A binder for this site on intraflagellar transport protein 22 homolog faces a mixed chemical problem. Aromatic and aliphatic side chains lie beside exposed backbone groups and charges of both signs. Covering the nonpolar surface releases water, but any polar group buried along the way needs a new partner.

The target sequence: MFKVKILLIGPSECGKTALANFLSDTTESIGADYSPTQGVRILEFESHNLHNGNKSSSCDVELWDCAGDFKFESCWPALMKDSNGVAVVFNPDVPSHLKEIETWYSAFISSQGLLEGQCLLIAHHKPGSGADTNRPSLAPQLNKLPLIHSNLEEEPEEVRQEFNKYLGKVMRMLSESQEREEMSIIT

The starting design, a 68-residue minibinder: GDPALDELARNIAPLFDAESVVVDGRLVTVTIRDGRVDSLTVERFARSWTNYSVERRRDGLVLRLLVR

Computed backbone of the complex, before any changes:
Amino acid sequence: MFKVKILLIGPSECGKTALANFLSDTTESIGADYSPTQGVRILEFESHNLHNGNKSSSCDVELWDCAGDFKFESCWPALMKDSNGVAVVFNPDVPSHLKEIETWYSAFISSQGLLEGQCLLIAHHKPGSGADTNRPSLAPQLNKLPLIHSNLEEEPEEVRQEFNKYLGKVMRMLSESQEREEMSIIT
Amino acid sequence: GDPALDELARNIAPLFDAESVVVDGRLVTVTIRDGRVDSLTVERFARSWTNYSVERRRDGLVLRLLVR
Repeated sequence: MFKVKILLIGPSECGKTALANFLSDTTESIGADYSPTQGVRILEFESHNLHNGNKSSSCDVELWDCAGDFKFESCWPALMKDSNGVAVVFNPDVPSHLKEIETWYSAFISSQGLLEGQCLLIAHHKPGSGADTNRPSLAPQLNKLPLIHSNLEEEPEEVRQEFNKYLGKVMRMLSESQEREEMSIIT
Repeated sequence: GDPALDELARNIAPLFDAESVVVDGRLVTVTIRDGRVDSLTVERFARSWTNYSVERRRDGLVLRLLVR
């Protein structure tokens, strides 16, 4: 079974913690364990029924719910260590988030040279938001990345299905990378 | 000293609101006051290292990373 480390990053107050709790199926003490003095919360869960090619598989997910406050910028290298993927969460109804995620992209995605399949944009709609599902107007470098909409109030299971599709892509990349490394050792 | 280990200490200290971070040879020791962080998160963070320990004390946690 693959173990994948996924960073959940993005601006403060974009709803990352609620999304992380939902994806990990954490139902008790939601928000009670999160402290503003702590730069990360690490959730561990198993994801099932992933489609890696034509096969159904599963993986252990380590979801790193990273603080959005830039006071933790000096910690970002420690967060990125051995990460397999990055999901950038933002609120599409907050114009400053559309600009701010350029910084998150540069620091976590561009700096590591991550492949497009390792990256995901999540336009997270807060409770009571409208149902606008148009792709937000983003900087050109962000337009290449896959984007999903998250609306936990109206379509919560669609978010889980889309995230699981993303996990399947990451697992495929890891499988191919591991196979290539094993071949180089044998020769 | 070793600039890479000093940088690592700077990368970790604010993450856990560390009371202290000490680099001694190849050992990085992070002291964390009780009630500042989720102890499961500290353990899960430490597991990404080959040689680590997380010691629970009366007044907090001590994270040790032996960096090769």

Every structure here is a prediction, and every binding outcome is inferred from those predictions rather than measured. Each candidate is made from, and compared with, the incumbent, the best design so far.

## Candidate 1: positions 14 and 51

The pair p.Pro14Ile/p.Asn51Asp is computed to be roughly neutral. In the binder's first helix, Pro14 touches target Cys75, whereas isoleucine also reaches target Phe72. Loop position 51 has no lasting contact in either form. The added nonpolar contact brings no net gain in this pairing, so neither mutation is kept.

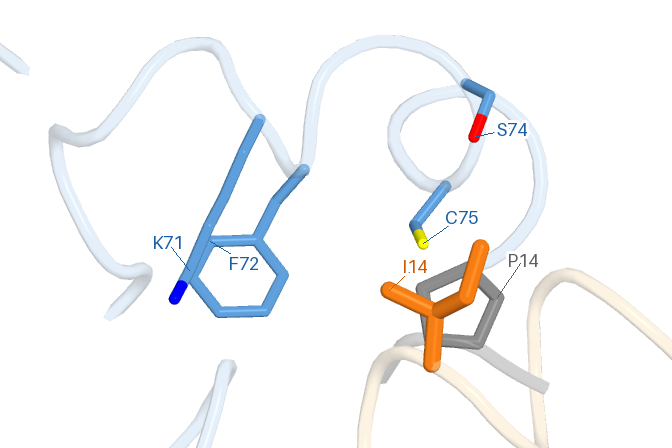
Binder p.Pro14Ile is shown with the old side chain gray, the new one orange and target residues, including Phe72 and Cys75, blue. Each close-up shows one of several predicted models, with close polar atoms joined by dashes; the discussion ignores those that don't recur across predictions.

## Candidate 2: positions 15 and 17

Together, p.Leu15Tyr/p.Asp17Leu are expected to hurt badly. Binder Leu15, in the first helix, nestles against target Val40, Cys75 and Leu79 and shares a backbone hydrogen bond with target Gly39. Binder Asp17, in a loop, touches target Thr37. The candidate cannot be placed reliably on the target. Tyrosine may crowd the nonpolar patch, but either mutation could be responsible.

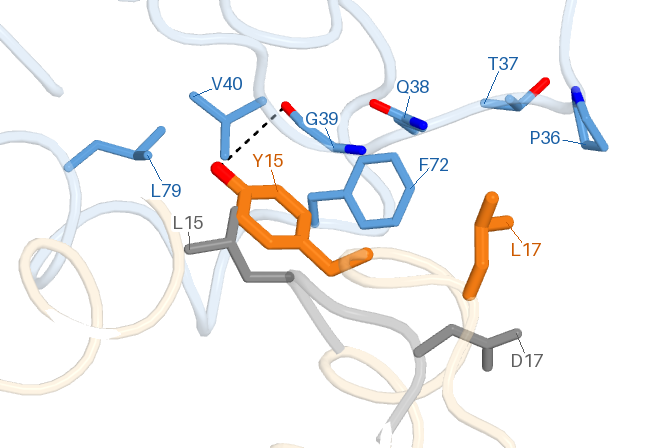
Binder p.Leu15Tyr/p.Asp17Leu appears with target Thr37, Gly39, Val40 and Leu79.

## Candidate 3: position 11

The mutation p.Asn11Tyr is computed to be strongly unfavorable. From the first helix, binder Asn11 hydrogen-bonds to the backbone of target Ser74 and touches target Pro77. Tyrosine lies against target Pro77 and Ala78 but loses the bond, suggesting that a bulky ring is a poor replacement for the small amide.

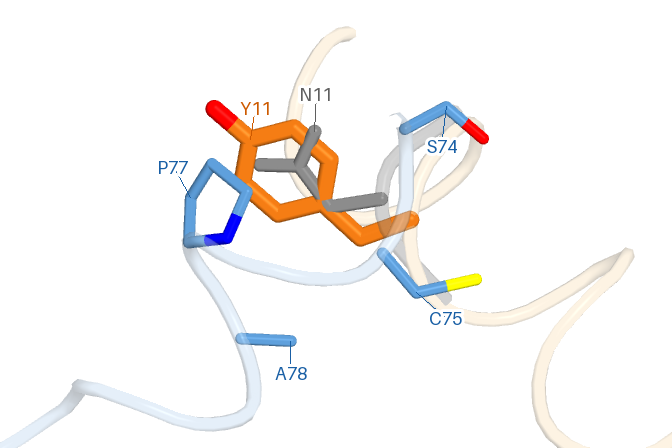
Binder p.Asn11Tyr is drawn with target Ser74, Pro77 and Ala78.

## Candidate 4: position 15

On its own, p.Leu15Trp is expected to hurt severely. Where leucine fits among target Gly39, Val40, Cys75 and Leu79, tryptophan leaves no dependable model of the complex. Both aromatic replacements tried here are consistent with a space too tight for a large ring.

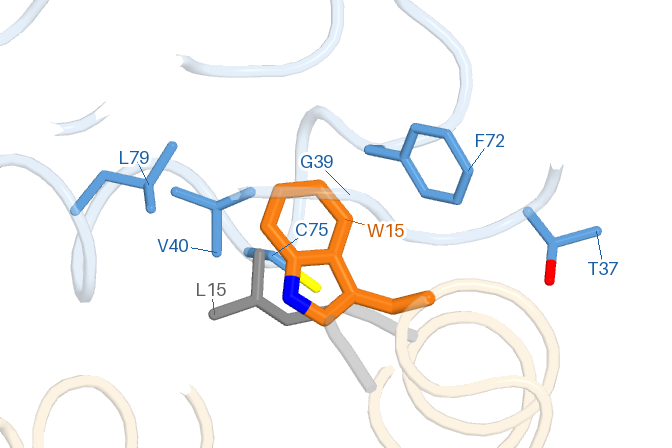
Binder p.Leu15Trp appears with target Val40, Phe72, Cys75 and Leu79.

## Candidate 5: position 38

Introducing p.Asp38Pro is computed to be highly unfavorable. Binder Asp38, in the loop before the second helix, makes a backbone hydrogen bond with target Gln38; with proline, the binding arrangement becomes uncertain. Proline lacks an amide hydrogen and restricts backbone angles, either of which could disrupt this loop.

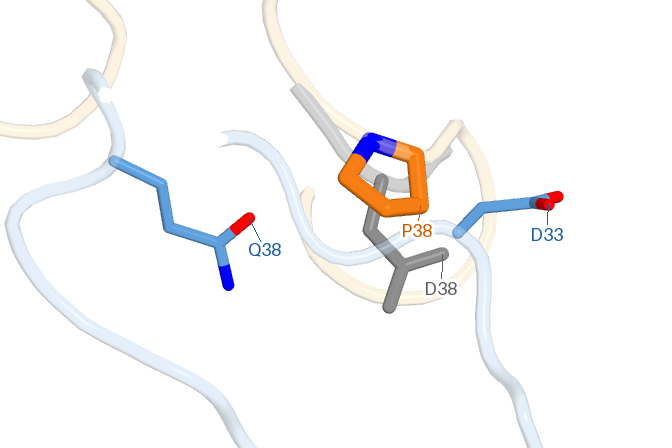
Binder p.Asp38Pro is shown with target Asp33 and Gln38.

## Candidate 6: positions 14 and 49

The combination p.Pro14Ile/p.Trp49Leu is expected to help. Isoleucine again adds target Phe72 to the contact with Cys75. In the second helix, binder Trp49 rests against target Lys81, while leucine finds no regular partner. Elsewhere, binder Phe45 gains target Ile42, and binder Asn11 trades its bond to target Ser74 for contact with Cys75.

Since Ile14 also appears in a neutral pairing, and Leu49 is untested alone, neither can claim the credit. Both pass into the new incumbent.

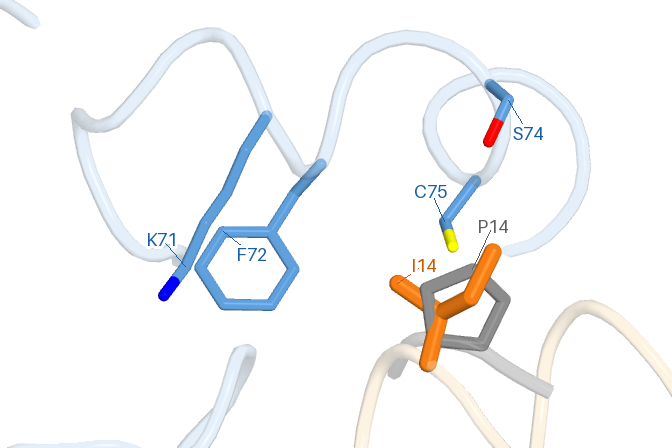
Binder p.Pro14Ile is drawn with target Lys71, Phe72, Ser74 and Cys75.

## Candidate 7: positions 41 and 48

The mutations p.Thr41Asn/p.Ser48Ile are computed to be very unfavorable. Both lie in the binder's second helix. Thr41 fits against target Val40, Arg41 and Ile42 and hydrogen-bonds to the Ile42 backbone, while binder Ser48 only grazes target Trp64. No trustworthy complex emerges. Asparagine may match the target strand poorly, though isoleucine's effect cannot be separated out.

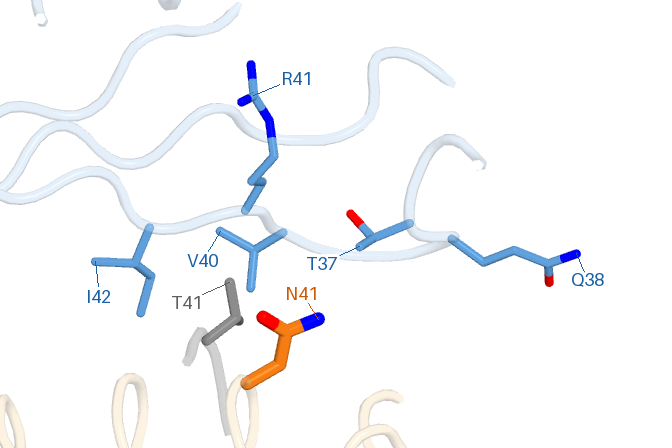
Binder p.Thr41Asn appears with target Val40, Arg41 and Ile42.

## Candidate 8: positions 37 and 41

Combining p.Val37Ser/p.Thr41Ile is expected to hurt greatly. In the incumbent, loop residue Val37 touches target Gln38, and Thr41 bonds to the backbone of target Ile42. The candidate has no convincing placement. Isoleucine keeps threonine's branching but lacks its hydroxyl, a plausible cause, although the loss of valine may also matter.

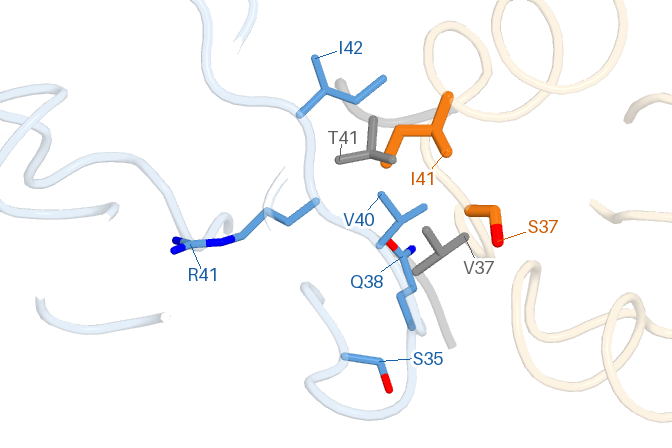
Binder p.Val37Ser/p.Thr41Ile is shown with target Gln38, Val40, Arg41 and Ile42.

## Candidate 9: position 41

The single mutation p.Thr41Ser is computed to be unfavorable. Serine preserves the hydrogen bond and contact with target Ile42 but lets go of target Val40 and Arg41, probably for lack of threonine's methyl group. The binder's loop also loses some contact with target Gln38. Binder Leu15 and Phe16 now reach target Val40, apparently without making up the difference.

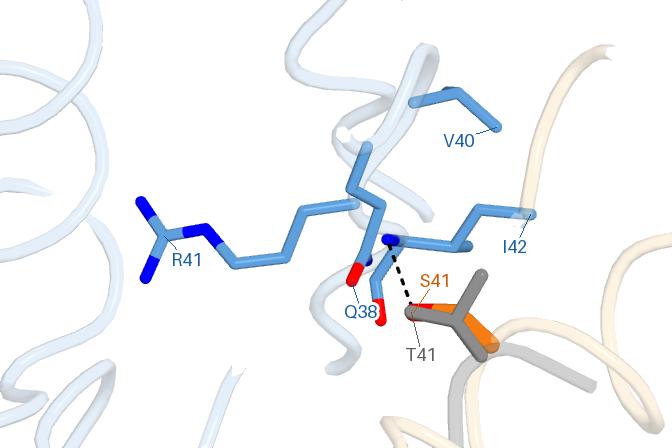
Binder p.Thr41Ser is drawn with target Gln38, Val40, Arg41 and Ile42.

## Candidate 10: position 14

Making p.Ile14Thr is expected to hurt considerably. Threonine still touches target Phe72 but no longer Cys75, and binder Asp38 loses a hydrogen bond to target Gln38. The smaller, more polar side chain presumably covers this hydrophobic patch less well.

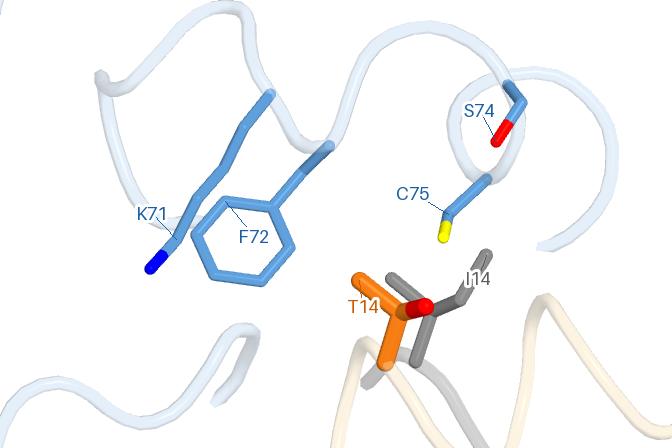
Binder p.Ile14Thr appears with target Phe72 and Cys75.

## Candidate 11: position 48

The mutation p.Ser48Arg is computed to be favorable. Serine scarcely reaches target Trp64, whereas arginine lies along target Lys5, Glu62 and Trp64 and forms a salt bridge with Glu62. Its long chain and charged tip seem to suit this mixed surface well enough to outweigh the nearby positive charge of Lys5. Arg48 joins the incumbent.

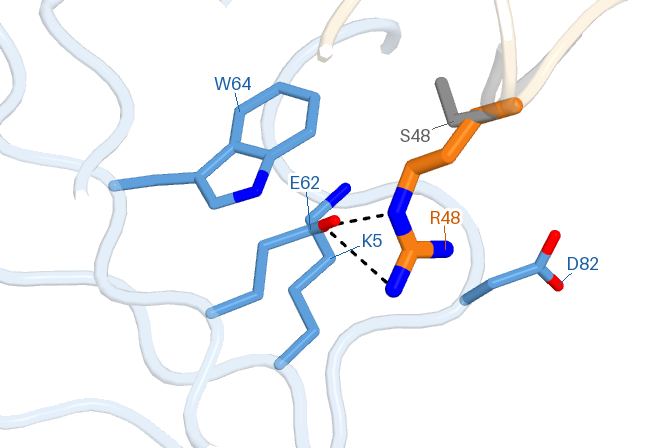
Binder p.Ser48Arg is shown with target Lys5, Glu62, Trp64 and Asp82.

## Candidate 12: position 11

Introducing p.Asn11Asp is expected to hurt sharply. Binder Asn11 now sits against target Cys75 and Ala78, and the aspartate version cannot be positioned with confidence. The two side chains are similar in size, so the likely difficulty is a negative charge beside a largely nonpolar surface.

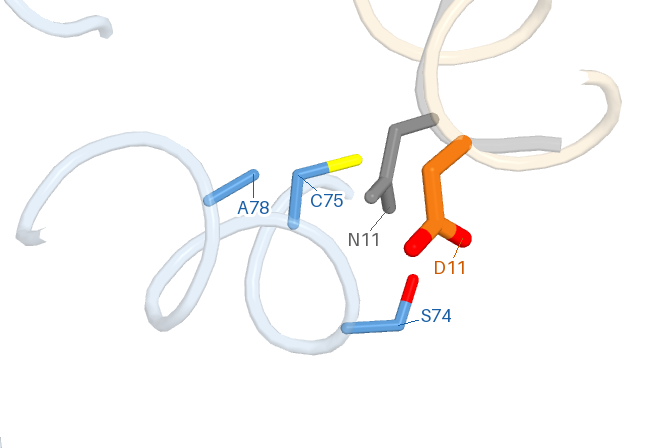
Binder p.Asn11Asp, laid onto the earlier design's pose, appears with target Ser74, Cys75 and Ala78.

## Candidate 13: position 41

With Arg48 in the binder, p.Thr41Ser is computed to be strongly unfavorable. Serine retains target Arg41 and Ile42, including the backbone bond, but loses Val40, which binder Phe16 picks up. The loop's contact with target Gln38 thins, and binder Arg48 fits less closely against target Glu62. A small deletion seems to shift the wider interface.

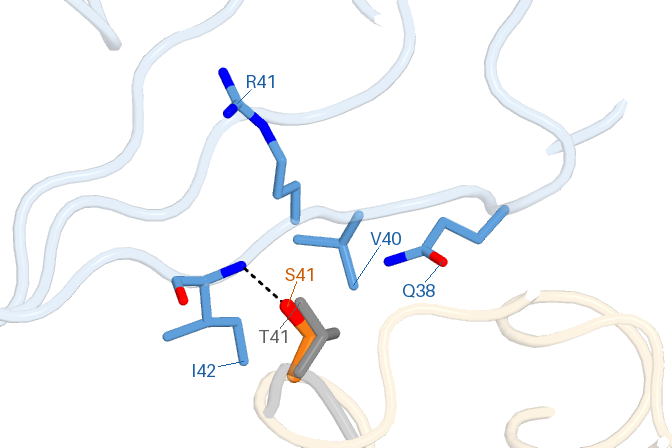
Binder p.Thr41Ser is shown with target Val40, Arg41 and Ile42.

## Candidate 14: position 39

The mutation p.Ser39His is expected to make little difference. In the second helix, binder Ser39 only brushes target Asp33, and histidine makes no persistent contact, which suggests a peripheral position. Binder Arg48 loses some close contact with target Glu62. The incumbent stands.

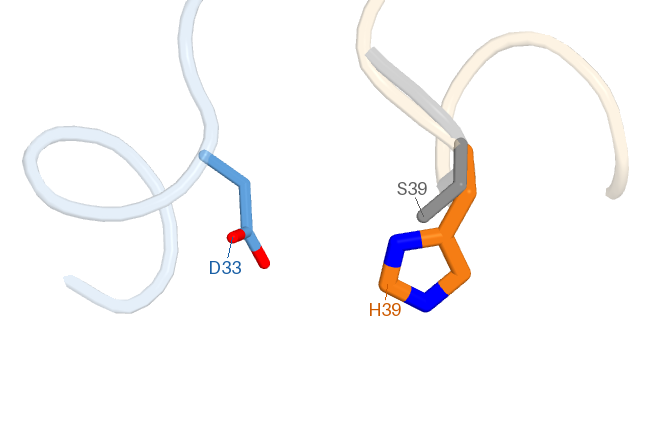
Binder p.Ser39His is drawn with target Asp33.

## Candidate 15: positions 22 and 41

The pair p.Val22Thr/p.Thr41Ser is computed to be highly unfavorable. Position 22, in the binder's first strand, has no stable target contact before or after. Ser41 again gives up target Val40 as binder Phe16 gains it, and the loop loses contacts with target Gln38. This resembles serine alone, with no sign that Thr22 compensates.

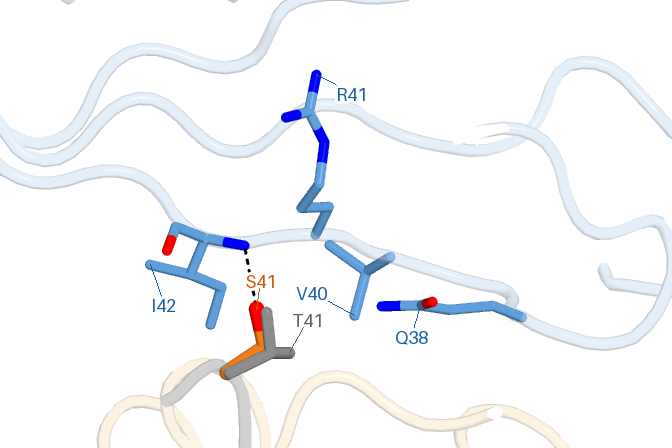
Binder p.Thr41Ser appears with target Gln38, Val40 and Ile42.

## Candidate 16: positions 41 and 52

The pair p.Thr41Ser/p.Tyr52Arg is expected to help. Binder Ser41 keeps only its bond to the backbone of target Ile42, and loop position 52 has no regular target partner as either residue. Binder Phe16 gains target Val40, while binder Phe45 and Leu49 settle against target Ala78. In exchange, binder Val37 leaves target Gln38, Phe45 leaves target Ile42, and binder Arg47 loses its salt bridge with target Glu62.

Serine alone is unfavorable in the same incumbent, so Arg52 appears to make the difference. Direct contacts do not explain how; it may alter the seating of the second helix. Both mutations are kept.

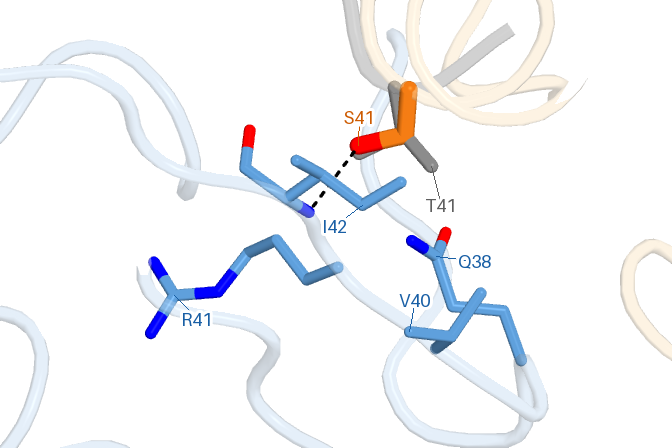
Binder p.Thr41Ser is drawn beside target Gln38, Val40, Arg41 and Ile42.

## What the predictions favor

The best design overall is candidate 16, carrying p.Pro14Ile/p.Thr41Ser/p.Ser48Arg/p.Trp49Leu/p.Tyr52Arg. It is computed to be far more favorable than the start, with a confidently predicted interface.

Its sequence: GDPALDELARNIAILFDAESVVVDGRLVTVTIRDGRVDSLSVERFARRLTNRSVERRRDGLVLRLLVR

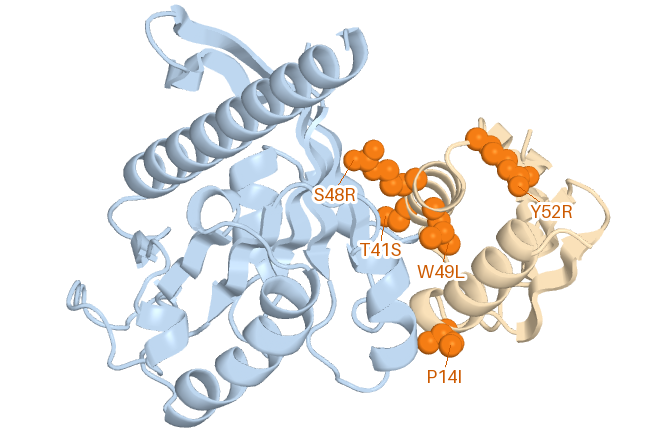
The final complex shows the target in pale blue and the binder in pale orange, with side chains that differ from the start as orange spheres.

In the binder's first helix, the predictions favor aliphatic side chains: Ile14 against target Phe72 and Cys75, and Leu15 extending to target Val40 and Leu79 while its backbone bonds to Gly39. Binder Phe16 adds cover over target Val40, and position 11 suits a small, neutral amide. In the binder's loop, Val37 and Asp38 make backbone bonds to target Asp33, and Asp38 also bonds to target Gln38.

In the second helix, the favored residue at 41 is small and carries a hydroxyl near the backbone of target Ile42. Threonine is preferred with Tyr52 in the binder, and serine comes out ahead only alongside Arg52. Binder Arg44 and Arg48 pair with target Glu44 and Glu62, respectively, while binder Phe45 covers target Trp64 and joins Leu49 on target Ala78. Arg44 and Phe45 are never varied, so their roles rest on modelled contacts alone.

The predictions argue against large aromatic rings at binder positions 11 and 15, a negative charge at 11, threonine at 14 and proline at 38. Asparagine and isoleucine at 41 are also suspect, though each is tested only with a second mutation.